Client: Which surface does this nanobody cover on its target, the bacterial molybdopterin synthase sulfur carrier subunit?

The target sequence is MKINLIFYAVLQETISEDPLLLEVKKDCTAEQVLELLAEKFPQAAPILKSTRLANEDEYVGKQTLLIEGAEYCLIPPVSGG

The starting nanobody is QVQLQESGGGLVQPGGSLRLSCAASGSISILNEVGWYRQAPGKQREPVAISDIFGSAKYAEPVKGRFTISRDNAQNKVYLQMNSLKPEDTAVYYCWLFKLIKRTESWGQGTQVTVSS

Folding the sequences together gives this model.
Amino acid sequence: MKINLIFYAVLQETISEDPLLLEVKKDCTAEQVLELLAEKFPQAAPILKSTRLANEDEYVGKQTLLIEGAEYCLIPPVSGG
Amino acid sequence: QVQLQESGGGLVQPGGSLRLSCAASGSISILNEVGWYRQAPGKQREPVAISDIFGSAKYAEPVKGRFTISRDNAQNKVYLQMNSLKPEDTAVYYCWLFKLIKRTESWGQGTQVTVSS
């Protein structure tokens, strides 16, 4: 199945400023997407350990199954000032 | 699409203060950046104060220390406290909201701020 990923803050610099269309397995969880991204972009792996996915309304739980064709934003941890 | 309505603009003397308010028609979510832009006659619209989704604010250099952005997500309101106003602050001030998902902007219709003796 295909999902659209949008990167925020430091993840724009370490992965991409543009949305990424990612093909994942059926019944893929948010945690599994984060693991896949850490393998694909090793430079972002430390940040991704504390990164959350969000849909338009709220954060997505780690074990939540993602929806085909949906868009998700990757929100890194709050950086200190 | 979220609709934004500004209030609180007007005429003020140099050194005075104003508080701008912005009412949003829909909920301001955790995935919204909010802010204030301004446009003086003959100039491009420029950012004044932007609050990111973490609540961290960035200010344009000319307004640092004088302006403060805040927001109340429970009441769907965004504020700009403007202190120590200068003639150079004269502009139309626009409320701005950005949705990270869909990457869309929403703008208010603007409120005039005039700083003059």

Consultant: It covers several strands and their adjoining loops, around target Y8, C73 and I75. All structures and binding effects here are computed, not measured. Numbering is sequential along each chain, rather than by an antibody scheme. Substitutions are always in the binder, and each mutant is built on and compared with the incumbent, the best design so far.

Client: What happens with I53→F, K99→H, L100→Q and I101→L?

Consultant: Binder I53 contacts target Y8 and I75, K99 grazes target E56, L100 rests on target Y8 and C73, and I101 spans target N55, E56 and E71 through C73. The mutant ranks far lower, with no reliable pose. Polar glutamine may suit the hydrophobic patch poorly, but any of the four could contribute.

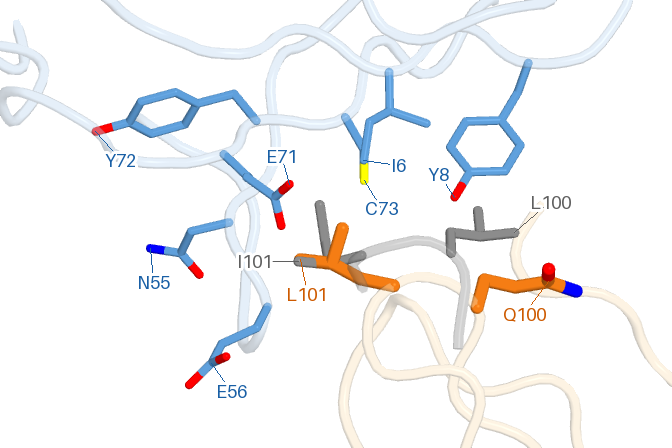
I101→L and L100→Q near target Y8, E56 and C73, with old side chains gray, new ones orange and target residues blue. Throughout, dashed lines are the polar contacts of just the one model drawn; the text follows the consensus of the predictions, so the two can differ.

Client: And D52→E with R103→L?

Consultant: Binder D52 skims target Y8, while R103 lies against target P19. This is expected to be a much weaker binder. No credible complex emerges, and those modest contacts don't explain why.

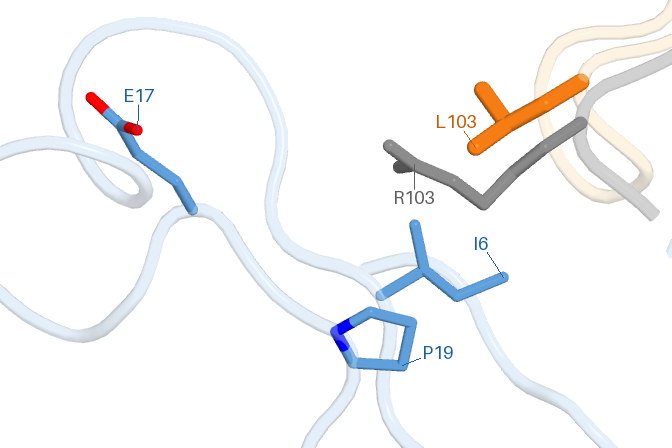
R103→L near target E17 and P19.

Client: How about S29→G and L100→F?

Consultant: Binder S29 brushes target E56, and L100 sits on target Y8 and C73. The pair is predicted to be deleterious. Phenylalanine also reaches target I6, and binder I30 gains target D57 and E58, so extra contact alone is evidently not enough.

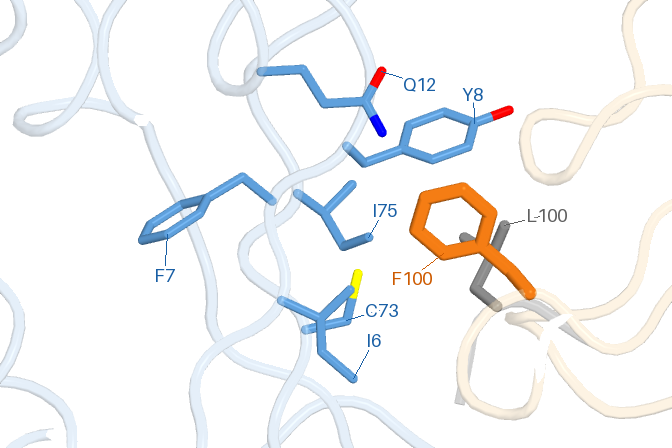
L100→F among target I6, Y8 and C73.

Client: What about S56→I and L100→I?

Consultant: Binder S56 has no stable contact, while L100 meets target Y8 and C73. This mutant ranks higher and becomes the incumbent. I56 grazes target V78, I100 keeps only target Y8, and binder K102 now leans on target E56. Added hydrophobic cover or a better fit from isoleucine's branching could be responsible.

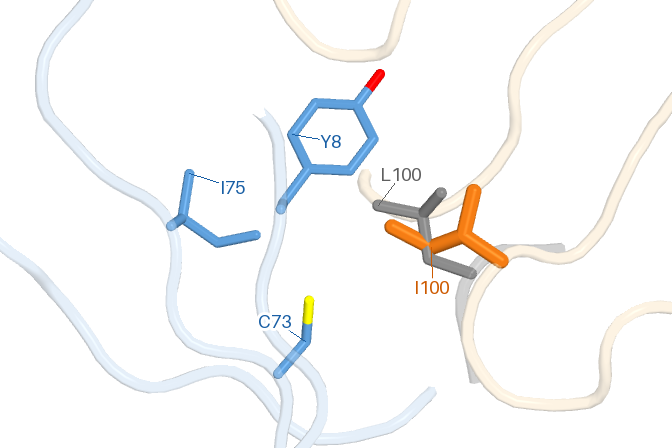
L100→I beside target Y8, C73 and I75.

Client: Suppose we take L31→Y and I101→Y?

Consultant: Binder L31 rests on target A54, and I101 on target N55, E56 and C73. The substitutions are predicted to be strongly deleterious. The binder's placement becomes uncertain, perhaps because rigid rings cannot fit one or both sites.

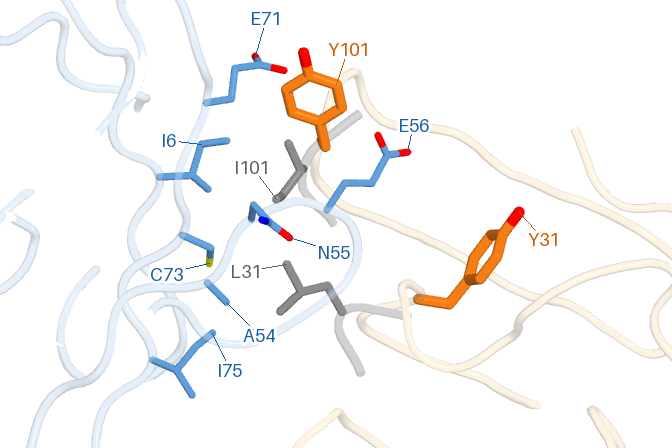
I101→Y and L31→Y laid onto the earlier pose, near target A54, N55 and C73.

Client: How do S29→R, I30→T, I56→S and I100→Y fare?

Consultant: Binder S29 skims target E56 and D57, I30 lies on target Y59, I56 grazes target V78, and I100 meets target Y8. The mutant ranks far lower and lacks a dependable pose. Replacing three isoleucines with more polar residues may sacrifice too much hydrophobic packing.

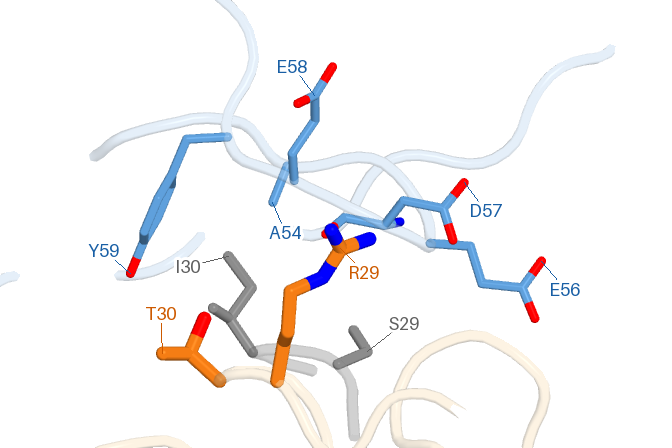
I30→T and S29→R laid onto the earlier pose, near target D57 and Y59.

Client: And I30→G with I100→Y?

Consultant: The binder's two isoleucines contact target Y59 and Y8, respectively. A much weaker binder is expected, again without a convincing pose. Tyrosine at 100 is shared with the previous mutant, suggesting a poor fit, though both also lose I30.

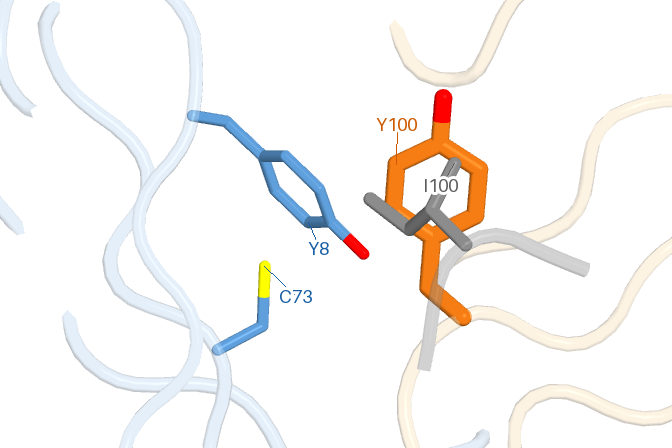
I100→Y beside target Y8 and C73.

Client: What comes of I100→L and R103→I?

Consultant: Binder I100 touches target Y8, and R103 target P19. This ranks lower. Leucine regains target C73, but I103 finds no lasting partner and binder K102 stops packing against target E56. Isoleucine may lack the reach needed at 103.

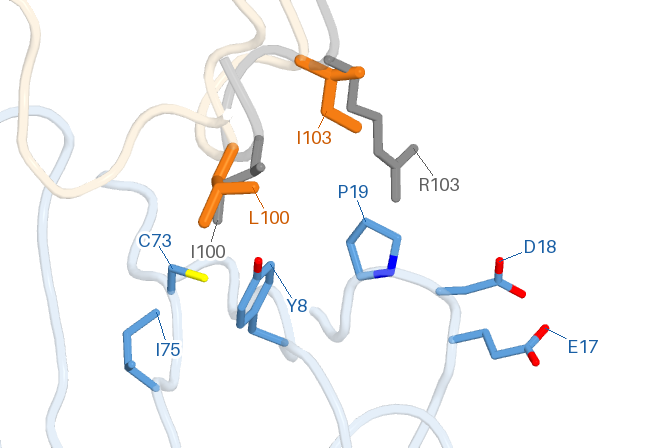
I100→L and R103→I near target Y8, C73 and P19.

Client: And I100→L with E33→L?

Consultant: Both original residues engage target Y8, binder E33 through a hydrogen bond. The combination is predicted to be deleterious. L100 again adds target C73, while L33 hardly reaches Y8 and cannot accept its hydrogen bond. That loss is a plausible cause, though reverting position 100 may also cost something.

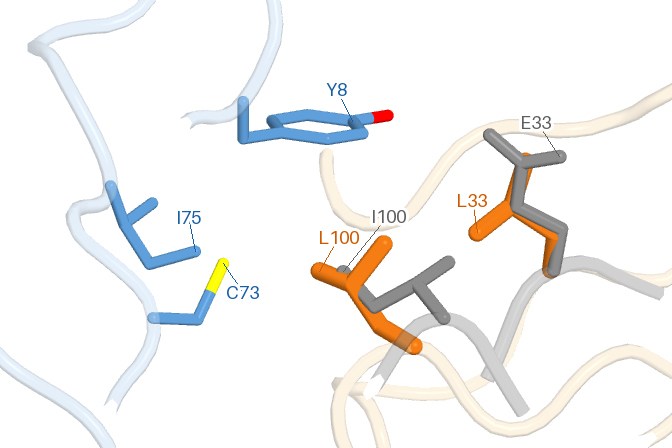
I100→L and E33→L around target Y8.

Client: What do S29→G and R103→E do?

Consultant: Binder S29 brushes target E56 and D57, and R103 rests on target P19. The mutant is expected to be a weaker binder. G29 still skims E56, E103 disengages, and binder I101 loses target C73. Glutamate may be unwelcome near the target's acidic E17 and D18.

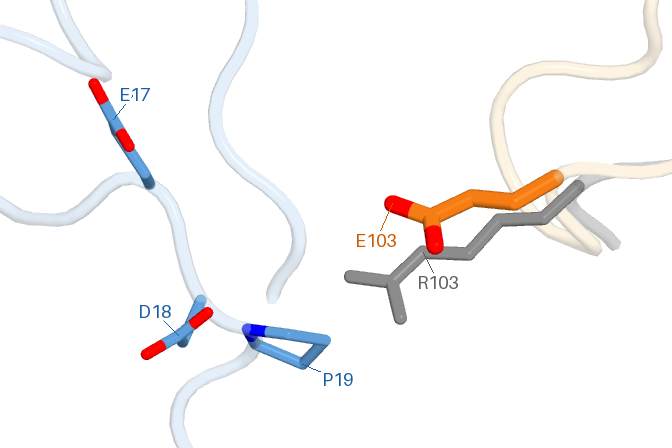
R103→E near target E17, D18 and P19.

Client: How about I101→R and K102→R?

Consultant: Binder I101 covers target N55, E56 and C73, while K102 leans on target E56 and forms a salt bridge with target E71. This ranks far lower, and no trustworthy pose remains. Since 102 keeps its charge, I suspect the new charge at the packed 101 site.

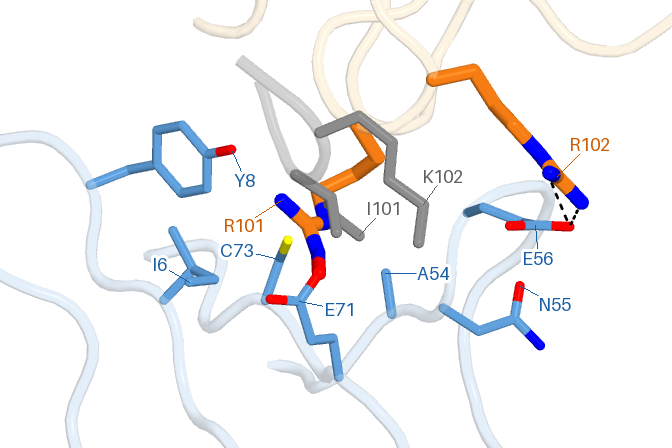
I101→R and K102→R near target E56, E71 and C73.

Client: What about S29→L, L31→Q, D52→G and R103→Y?

Consultant: Binder S29 skims target E56 and D57, L31 meets target A54, D52 grazes target Y8, and R103 touches target P19. Together they are predicted to be strongly deleterious. With the pose unresolved, the contacts cannot single out a cause.

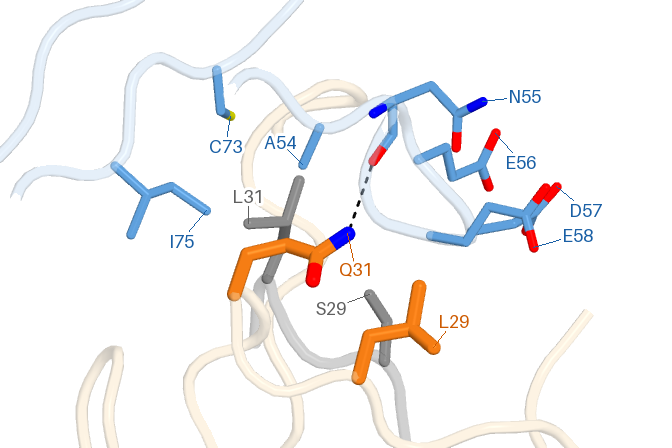
L31→Q and S29→L near target A54, E56 and D57.

Client: And I30→P, F98→Y, I101→L and K102→R?

Consultant: Binder I30 lies on target Y59, F98 has no regular partner, I101 covers target N55, E56 and C73, and K102 pairs with target E71. The set is predicted to be neutral, so the incumbent stays. L101 adds target I6, E71 and Y72, and R102 bridges both E56 and E71. Y98 stays unengaged and P30 gives up Y59, so gains and losses may cancel.

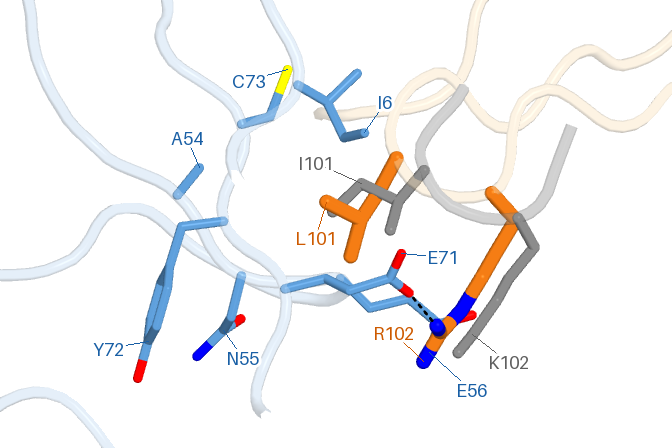
I101→L and K102→R near target I6, E56 and E71.

Client: What happens with I30→R, L31→M, I101→M and K102→R?

Consultant: Binder I30 touches target Y59, L31 target A54, I101 target N55, E56 and C73, and K102 target E56 and E71. This is expected to be a stronger binder, and all four carry forward. R30 keeps Y59 and adds a salt bridge to target E58, while R102 bridges E56 and E71. M31 extends along target E56 through Y59, and M101 adds target E71 and Y72. Flexible methionines probably mold to the surface while the arginines complement its acids, though none is tested alone.

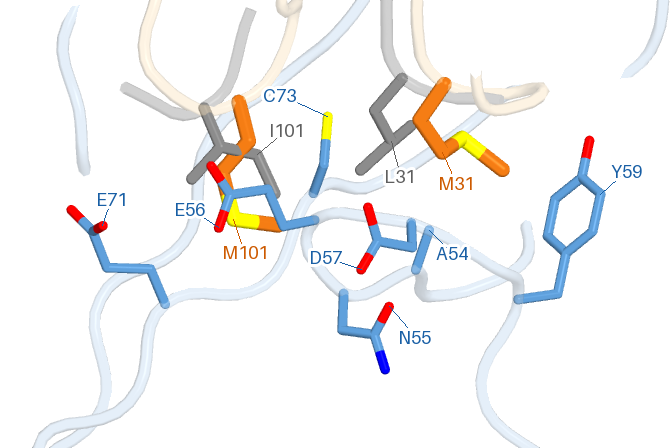
I101→M and L31→M near target A54, E56, Y59 and C73.

Client: How do S29→T and F54→Y fare?

Consultant: Binder S29 now rests on target D57, and F54 on target Y8, I75 and V78. The pair is predicted to be beneficial, giving a new incumbent. T29 keeps D57. Y54 retains the ring's contacts, adds target P77 and hydrogen-bonds to the backbone of target P76. That makes its hydroxyl the likelier contributor, although threonine may help.

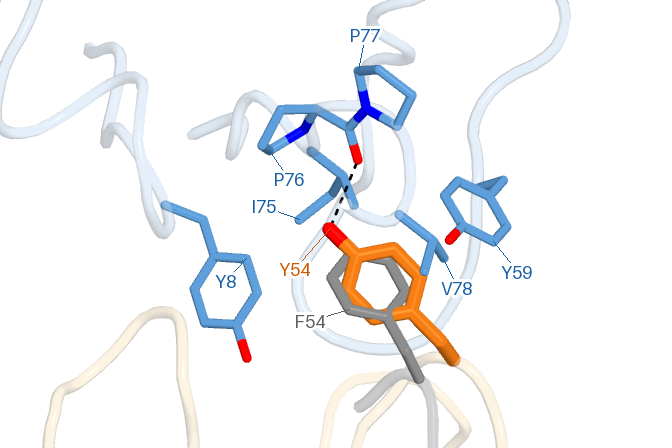
F54→Y beside target Y8, P76, P77 and V78.

Client: And T29→M, E33→L, I53→L and R103→E?

Consultant: Binder T29 touches target D57, E33 hydrogen-bonds to target Y8, and I53 sits on target Y8 and I75. R103 now hydrogen-bonds to the backbone of target F7 and E17. The mutant ranks far lower. M29 keeps D57, but L53 loses I75, and L33 and E103 both disengage. Losing polar anchors at two sites probably matters.

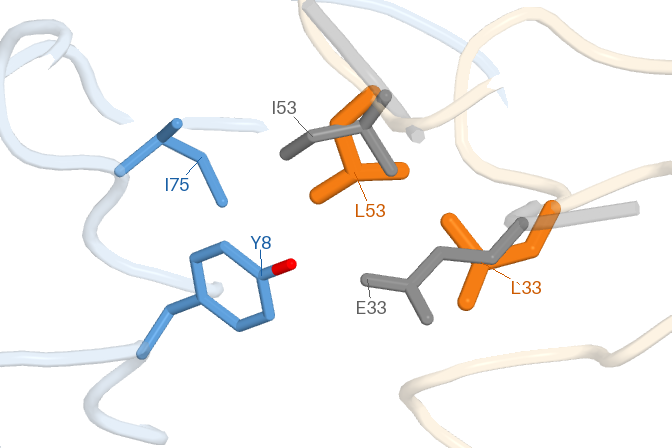
I53→L and E33→L near target Y8 and I75.

Client: What about I53→L, I56→K, M101→F and R102→E?

Consultant: Binder I53 meets target Y8 and I75, I56 grazes target V78, M101 covers the patch around target C73, and R102 bridges target E56 and E71. The result is expected to be a much weaker binder. L53 and F101 keep the same partners, and K56 skims target V78 and G80. E102 loses both salt bridges, and binder R30 loses its own. Charge reversal beside two target glutamates is the likeliest explanation.

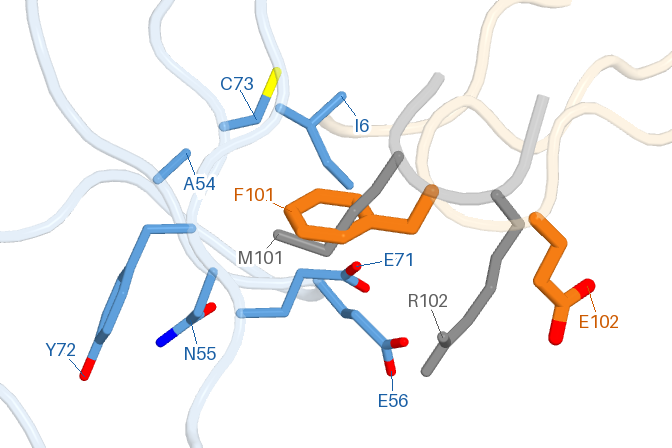
M101→F and R102→E near target E56, E71 and C73.

Client: And T29→R with R103→K?

Consultant: Binder T29 touches target D57, while R103 bonds to the backbone of target F7 and E17. This ranks lower. R29 gains a salt bridge to D57, but binder R30 loses target E58 and K103 holds only E17. The neighboring arginines may compete, and lysine offers fewer hydrogen-bond donors than arginine.

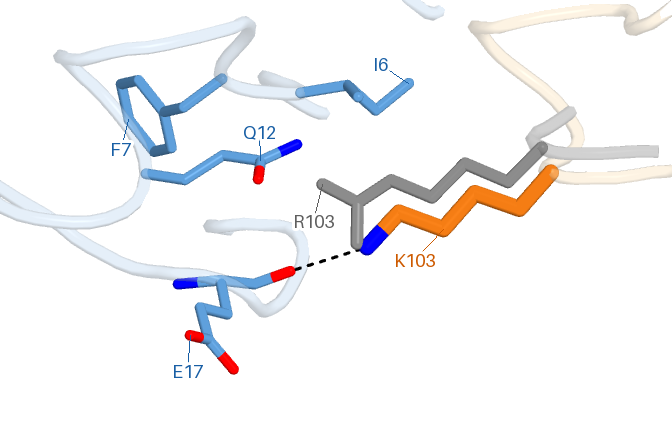
R103→K near target F7 and E17.

Client: Which design is best overall?

Consultant: The incumbent carrying S29→T, I30→R, L31→M, F54→Y, S56→I, L100→I, I101→M and K102→R. It ranks far higher than the start, with moderate confidence in its predicted interface.

Its sequence is QVQLQESGGGLVQPGGSLRLSCAASGSITRMNEVGWYRQAPGKQREPVAISDIYGIAKYAEPVKGRFTISRDNAQNKVYLQMNSLKPEDTAVYYCWLFKIMRRTESWGQGTQVTVSS

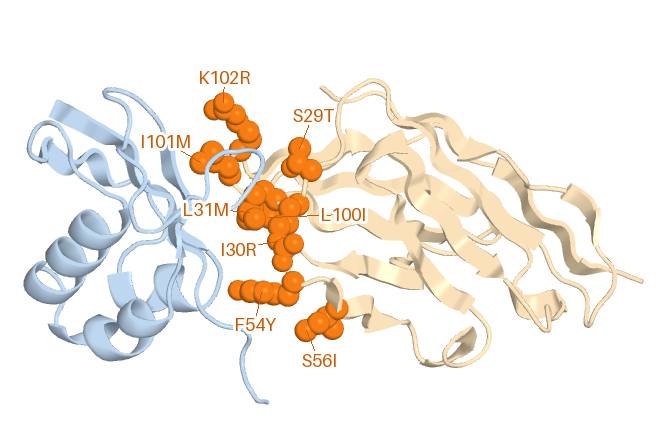
The final complex, with the target pale blue, the binder pale orange and side chains that differ from the start as orange spheres.

Client: So what does this target want from a binder?

Consultant: The predictions favor hydrophobic packing around target Y8 and I75, from binder I53, Y54 and I100, with flexible methionines at 31 and 101 alongside. They favor arginines at binder 30 and 102, facing target E58, E56 and E71. Hydrogen bonds complete the site: binder E33 to target Y8, and binder Y54 and R103 to the target backbone.

They disfavor aromatic rings at binder 100 and 101, charge at 101, glutamate at 102, and replacing E33 or R103. Because every mutant combines substitutions, these preferences for individual positions remain inferences.